Reading the interface of a glutaredoxin minibinder

The starting design is a helical minibinder of 94 residues, set against a bacterial glutaredoxin.

Target sequence: MVTIYTKDYCPYCVQAKNLFTSLGVEFTEVDVTNNPDILMEIVEKTRMRTVPQIFIGDTFLGGYTDVAALHAEGKLLPMLEAK

Starting design: SPYRKFAGGNASARDVEELLRDMRRAVRRKERGRPLSRRELQDVLDDAEAVLEDLARMRDRRDIRRVFRVMGEVEAAYGVHYVPTDHIRREFLQ

Computed backbone of the complex, before any changes:
């Protein structure tokens, strides 16, 4: 399960969503723009007051450039496949 | 870690200059193919927030704007958007 934490007016949030859409990968978007409690929860977990924050299950992958690099290296899709 | 020396207290002019130097170094490392690790980036962002909170408390809008200008460079280099606290945002916006 891919989860992307986003806010309004966030170009890298848009790029992250576009990447997963282009790969045919379903994701859950959690918009923190008007959810300050949710933002504080992920900041406490990751120590980063930034968006996007991208997860597979409970595993934090980082922001857009981290996931884009994983994809370019051929590592992203294997991490999503459960066998 | 040098990125943790800004925790607590009021920021000095030297603290601000040191933070800006560290942030610009983070950008240069990314440009040269040796980006900060996630842990190193977390530390830089923690230091930046600590300095920004002190600057906001001091109402030092000039230095807040300087930090945010360089923050924009870090954001572009690492593909993230820093979400300031309400206290910092209030002092950054007039």
């Amino acid at each position: 399960m891919v989860t992307i934490y986003t806010k309004d007016y966030c170009p890298y949030c848009v790029q992250a969503k576009n990447l997963f859409t282009s790969l045919g990968v379903e994701f859950t978007e959690v918009d923190v723009t008007n959810n300050p409690d949710i933002l504080m929860e992920i900041v406490e977990k990751t120590r980063m007051r930034t968006v996007p924050q991208i997860f597979i299950g409970d595993t934090f992958l980082g922001g857009y450039t981290d996931v884009a690099a994983l994809h370019a290296e051929g590592k992203l899709l294997p991490m999503l496949e459960a066998k | 870690s040098p990125y943790r020396k800004f925790a607590g207290g009021n920021a000095s002019a030297r603290d601000v200059e040191e933070l800006l130097r560290d942030m610009r170094r983070a950008v240069r490392r990314k440009e040269r193919g040796r980006p900060l690790s996630r842990r190193e980036l977390q530390d830089v962002l923690d230091d930046a927030e600590a300095v920004l909170e002190d600057l906001a408390r001091m109402r030092d809008r000039r230095d807040i704007r300087r930090v945010f200008r360089v923050m924009g460079e870090v954001e572009a280099a690492y593909g993230v958007h820093y979400v300031p606290t309400d206290h910092i945002r209030r002092e950054f916006l007039q």

The binder's second helix lies along the target, with R38 against target F60, L41 and Q42 against target M48, and D43 and D46 forming salt bridges with target R47. After the third helix, binder loop residues 80 to 83 run beside target residues 49 to 51, with H81 and V83 making backbone hydrogen bonds.

All structures and outcomes here are computed, not measured. Each design is made from, and compared with, the best so far, called the parent.

Is this binder improved by G79P? It appears not; predicted binding worsens sharply, and no reliable pose emerges. G79 opens the binder's loop, lightly touching target Y12, P52 and G63 to T65. Proline adds bulk, restricts the backbone and removes its amide hydrogen, any of which could disrupt such a close approach.

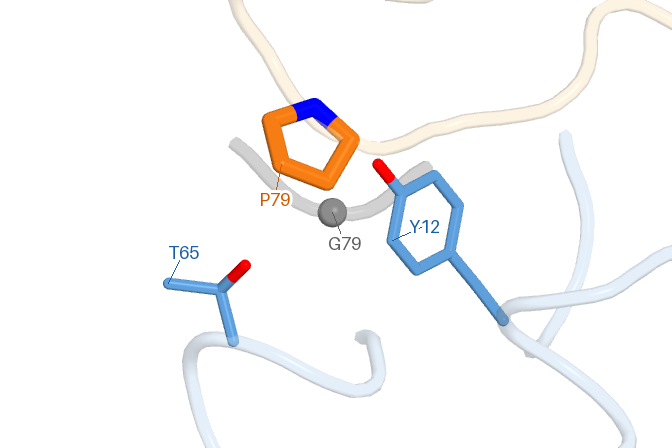
G79P near target Y12 and T65, with the old side chain gray, the new one orange and the target's residues blue. Dashes in these pictures mark polar contacts in a single prediction; only those that persist from model to model count as bonds in the text.

Would you expect E75Q to help the binder engage the target? No, it is predicted to hinder engagement. E75, in the third helix, only grazes target Y12, yet its neutral counterpart leaves the pose uncertain. The charge may matter, though the contacts do not show how.

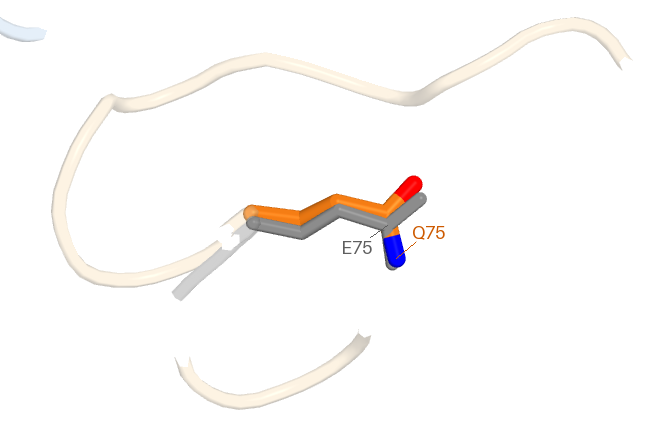
E75Q, with no target residue close enough to be drawn.

Does E75F make a better binder? No, a much worse one in the prediction, again without a dependable pose. An aromatic ring might seem a natural partner for target Y12, but both replacements remove the acid, which suggests that glutamate is worth keeping.

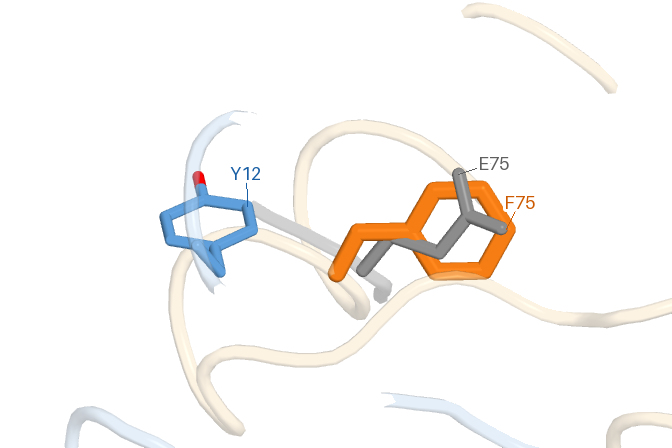
E75F beside target Y12.

Is Q42H bad news for binding? Yes, predicted binding suffers. Q42, in the second helix, hydrogen-bonds to the backbone of target T46 and rests on target M48. Histidine trades both for packing against target R47, which loses its salt bridge with binder D46. A flexible amide probably reaches the target's backbone more easily than a ring.

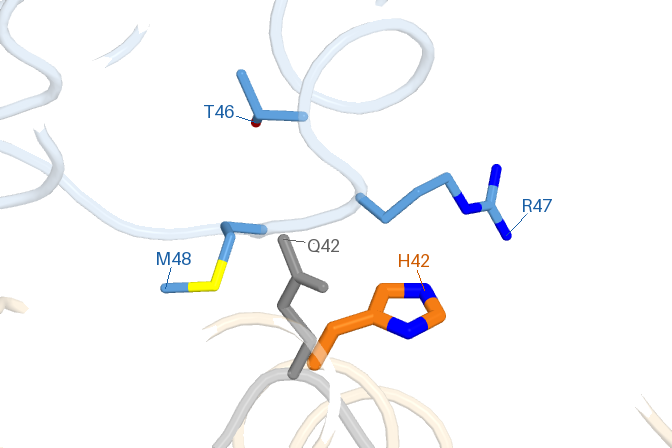
Q42H with target T46, R47 and M48.

Is the binder improved by L45Y+A76L+G79M+V83D? It appears not; modelled binding falls steeply and no convincing pose remains. Three lightly touching residues grow, while V83, which lay against target K7, R49 and T50, becomes an acid. Crowding or a buried charge could be responsible, but this design cannot separate them.

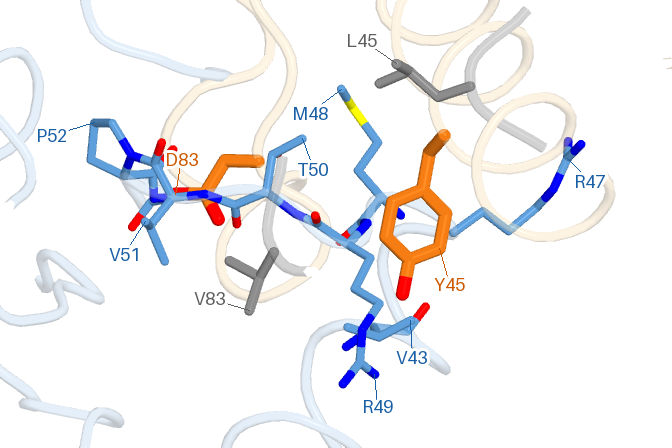
V83D and L45Y laid onto the earlier design's pose, near target residues including M48, R49 and T50.

Should L45Y alone help engagement? No, it is expected to hinder it greatly, with the pose again unresolved. L45, in the second helix, just brushes target M48 and T50, and there may be little room for tyrosine. This mutation is enough for a large loss, though that does not clear its earlier companions.

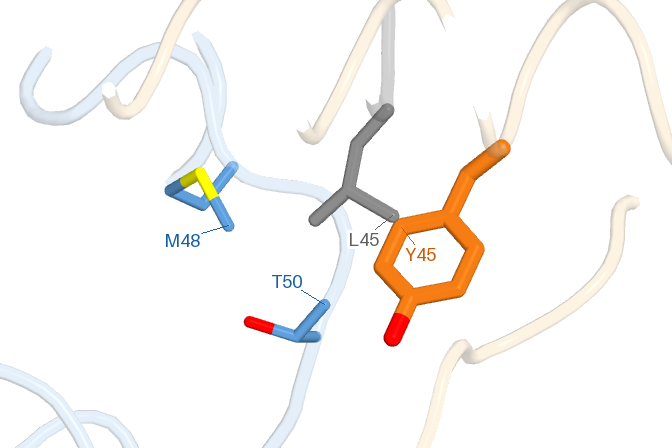
L45Y with target M48 and T50.

Does A76I make a better binder? No, the model gives a worse one. Alanine, in the third helix, scarcely meets target Y12. With isoleucine, the binder's backbone hydrogen-bonds to that tyrosine, and binder E49 gains a salt bridge with target R49. These gains do not explain the decline.

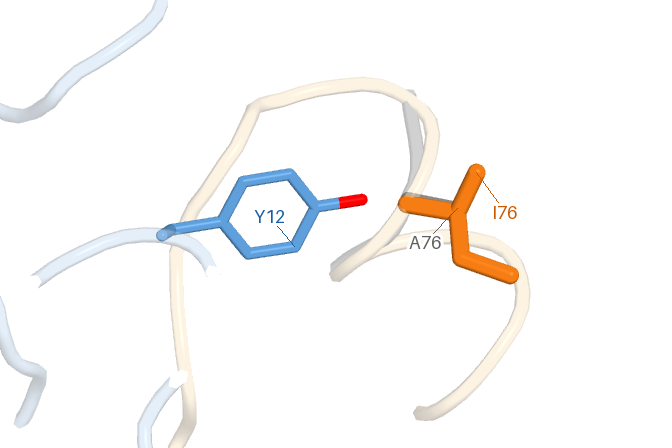
A76I beside target Y12.

Is A7S+E49D+V67L bad news for binding? No, good news: predicted binding rises, and this design becomes the parent. Binder positions 7 and 67 make no lasting target contact, while D49 forms a salt bridge with target R49, which E49 hardly reached. Binder D46 switches from target R47 to R49, and Q42 moves its hydrogen bond from the backbone of target T46 to that of R49, although L41 loosens from target M48. Gathering polar partners around one arginine may help, but no single mutation can be credited.

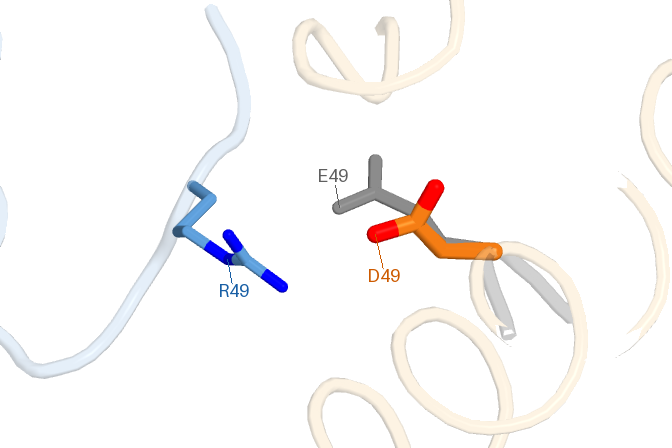
E49D with target R49, the old binder laid onto the new pose.

Is this new parent improved by A76L? It appears not; computed binding worsens. As with isoleucine, the binder's backbone bonds to target Y12. Meanwhile Q42 returns to target T46, and both Q42 and D46 let go of target R49. With two larger side chains faring worse, alanine's small size seems to suit this position.

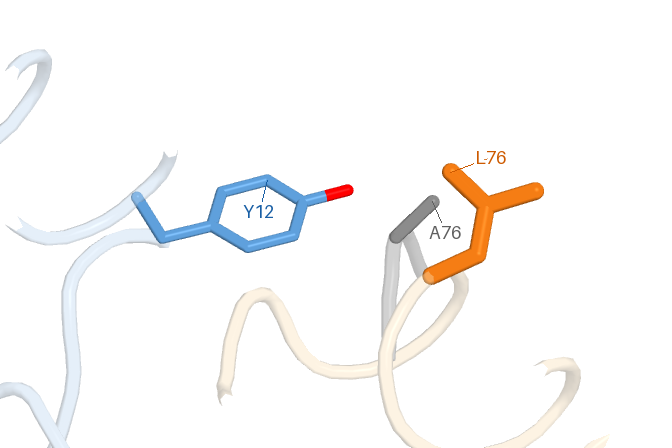
A76L beside target Y12.

Would you expect P84G to help engagement? Yes, it should help according to the model, and it is carried forward. P84, in the binder's loop, leans on target R49, whereas glycine barely reaches it. Next door, V83 gives up packing on target T50 and settles against target L39 and R49. A freer backbone plausibly lets this neighbor seat better.

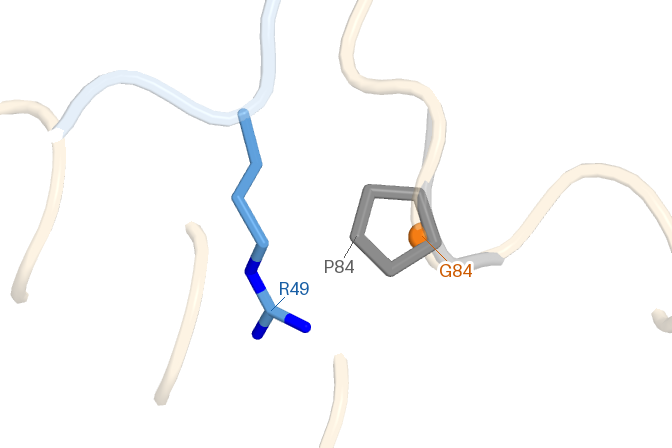
P84G beside target R49.

Does R38M+V80Q+H81F make a better binder? No, a far worse one is predicted. M38 lies against target M48 and F60 but lacks arginine's hydrogen bond to the backbone of target L61. In the loop, Q80 adds a hydrogen bond to target T50, and F81 keeps its backbone bond with target V51 while also reaching target K7. The lost arginine bond or the polar residue at 80 may be costly, but neither is tested alone.

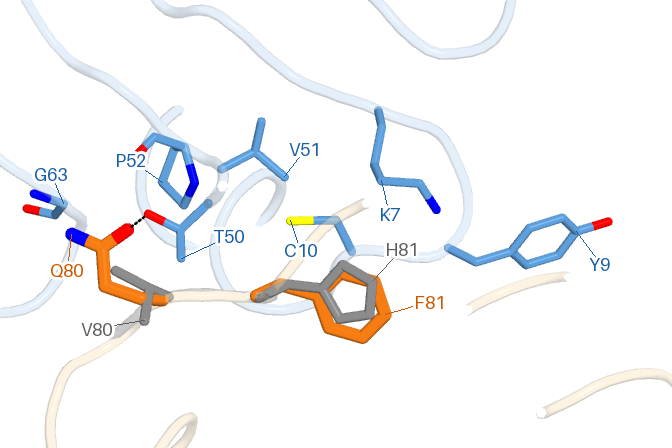
H81F and V80Q among target residues including K7, T50 and V51.

Is A77L+G79T+V80Y bad news for binding? Yes, predicted binding suffers badly, and no pose is trustworthy. In this parent, A77 skims target T65, G79 shares a backbone hydrogen bond with target Y64, and V80 sits on target T50. Enlarging all three may keep the two backbones apart.

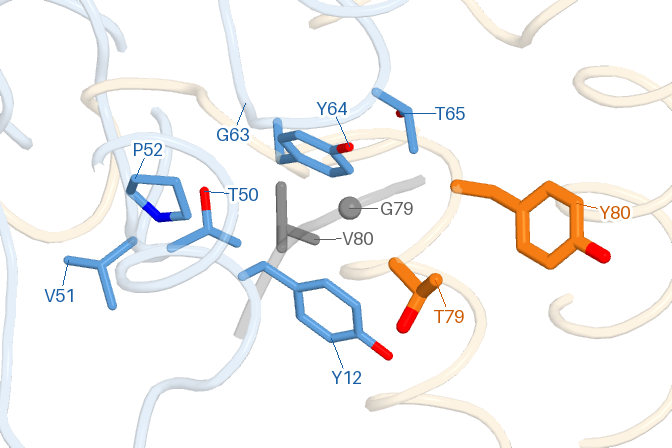
V80Y and G79T laid onto the earlier design's pose, near target residues including T50, Y64 and T65.

Is the binder improved by L41I+E75W+V83P? It appears not; modelled binding drops heavily, with no clear pose. L41 only grazes target M48, but the other mutations offer likelier causes. E75W again removes the acid, and proline cannot donate a backbone hydrogen bond where V83 pairs with target R49.

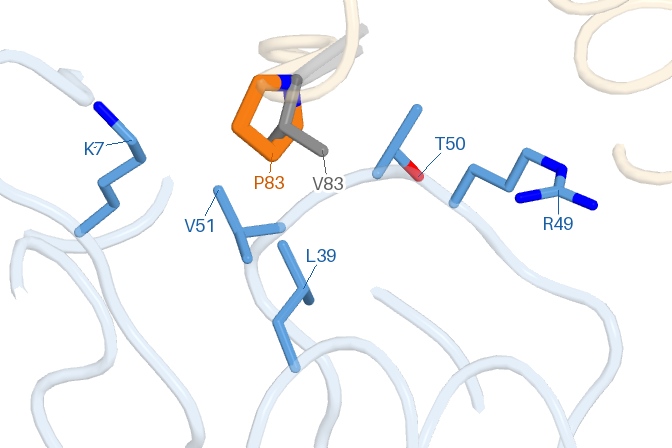
V83P with target K7, L39 and R49 to V51.

Should A76V+A77H+V80T help engagement? No, it is predicted to hinder it severely. T80 adds hydrogen bonds to target T50 and V51, the backbone of V76 bonds to target Y12, and H77 still barely meets target T65. However, binder K30, R38 and G79 lose their hydrogen bonds to target T65, L61 and Y64, respectively. Local gains seem to come at the expense of the wider fit.

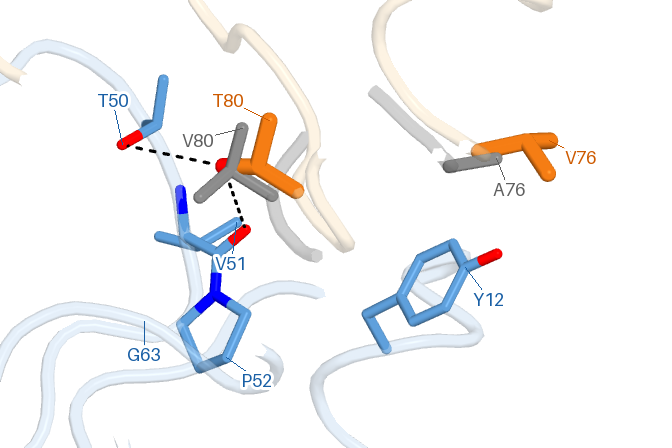
V80T and A76V among target residues including Y12, T50 and V51.

Does L41I+Q42F+L45Y+A77G make a better binder? No, the computed result is much worse. F42 contacts target R47 and R49 but cannot supply glutamine's hydrogen bond. Y45 presses on target T50, which binder Y82 leaves. I41 loses touch with the target, and although G77 stays near target T65, binder K30 no longer bonds to it. The loss fits the earlier results at 42 and 45 without isolating either.

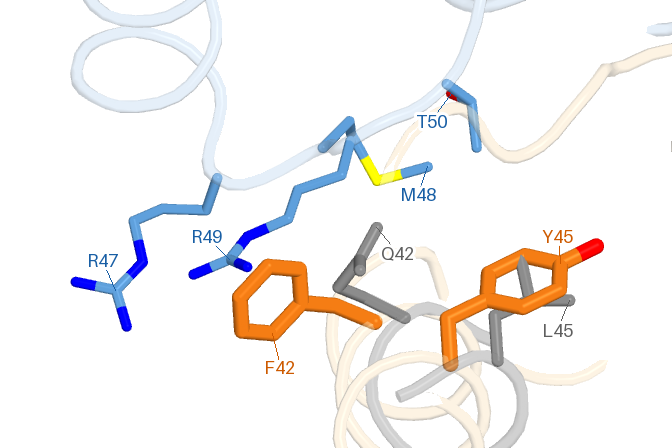
Q42F and L45Y with target R47 to T50.

Is M23L+R32N+D49E+V83F bad news for binding? No, predicted binding rises, and the mutations are kept. Binder positions 23 and 32, in the first helix, have no steady target contact. D49 barely touches target R49 in this parent, and glutamate restores the salt bridge. F83 retains valine's backbone bond and its packing on target K7, L39, R49 and V51, and adds target T50, while binder D86 loses a salt bridge with target K7. The ring may cover this patch more fully, though the gain belongs to the whole set.

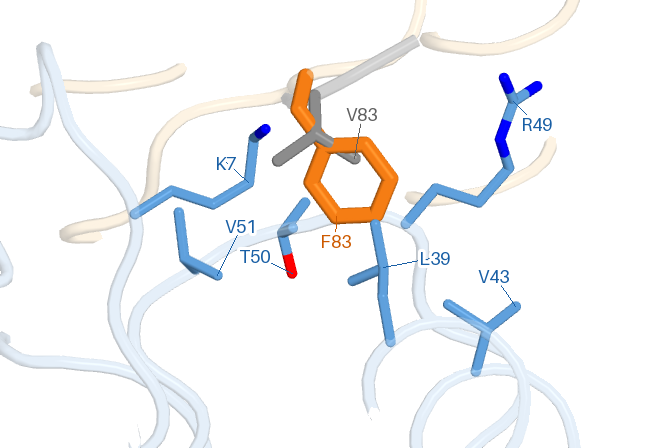
V83F with target K7, L39, V43 and R49 to V51.

This design is the best overall, with a confidently modelled interface and predicted binding far better than at the start. It carries A7S+M23L+R32N+V67L+V83F+P84G, with binder position 49 back to glutamate.

Final design: SPYRKFSGGNASARDVEELLRDLRRAVRRKENGRPLSRRELQDVLDDAEAVLEDLARMRDRRDIRRLFRVMGEVEAAYGVHYFGTDHIRREFLQ

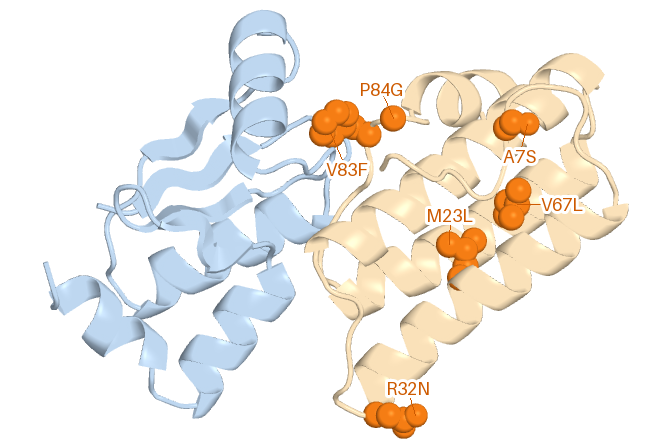
The final complex, with the target pale blue, the binder pale orange and the side chains that differ from the start as orange spheres.

What does this target want? The predictions favor a binder loop that pairs its backbone with target Y64, V51 and R49, through positions 79, 81 and 83. They favor glycine at 79 and 84, valine at 80 against target T50, and a hydrophobic residue at 83, phenylalanine in the best design.

Around target R49, they favor binder Y82, glutamine at 42 and acids at 46 and 49, with either acid appearing at 49 in an improved design. Binder R38 holds target F60 and L61, while K30 and the backbone of Y78 bond to target T65.

The predictions argue against proline at binder position 79, rings at 42, tyrosine at 45, bulk at 76 and loss of the acid at 75. Proline or aspartate at 83 and polar residues at 80 are also suspect, though seen only in combinations. Above all, they favor preserving the backbone pairing and overall fit, since several designs gain hydrogen bonds and still fare worse.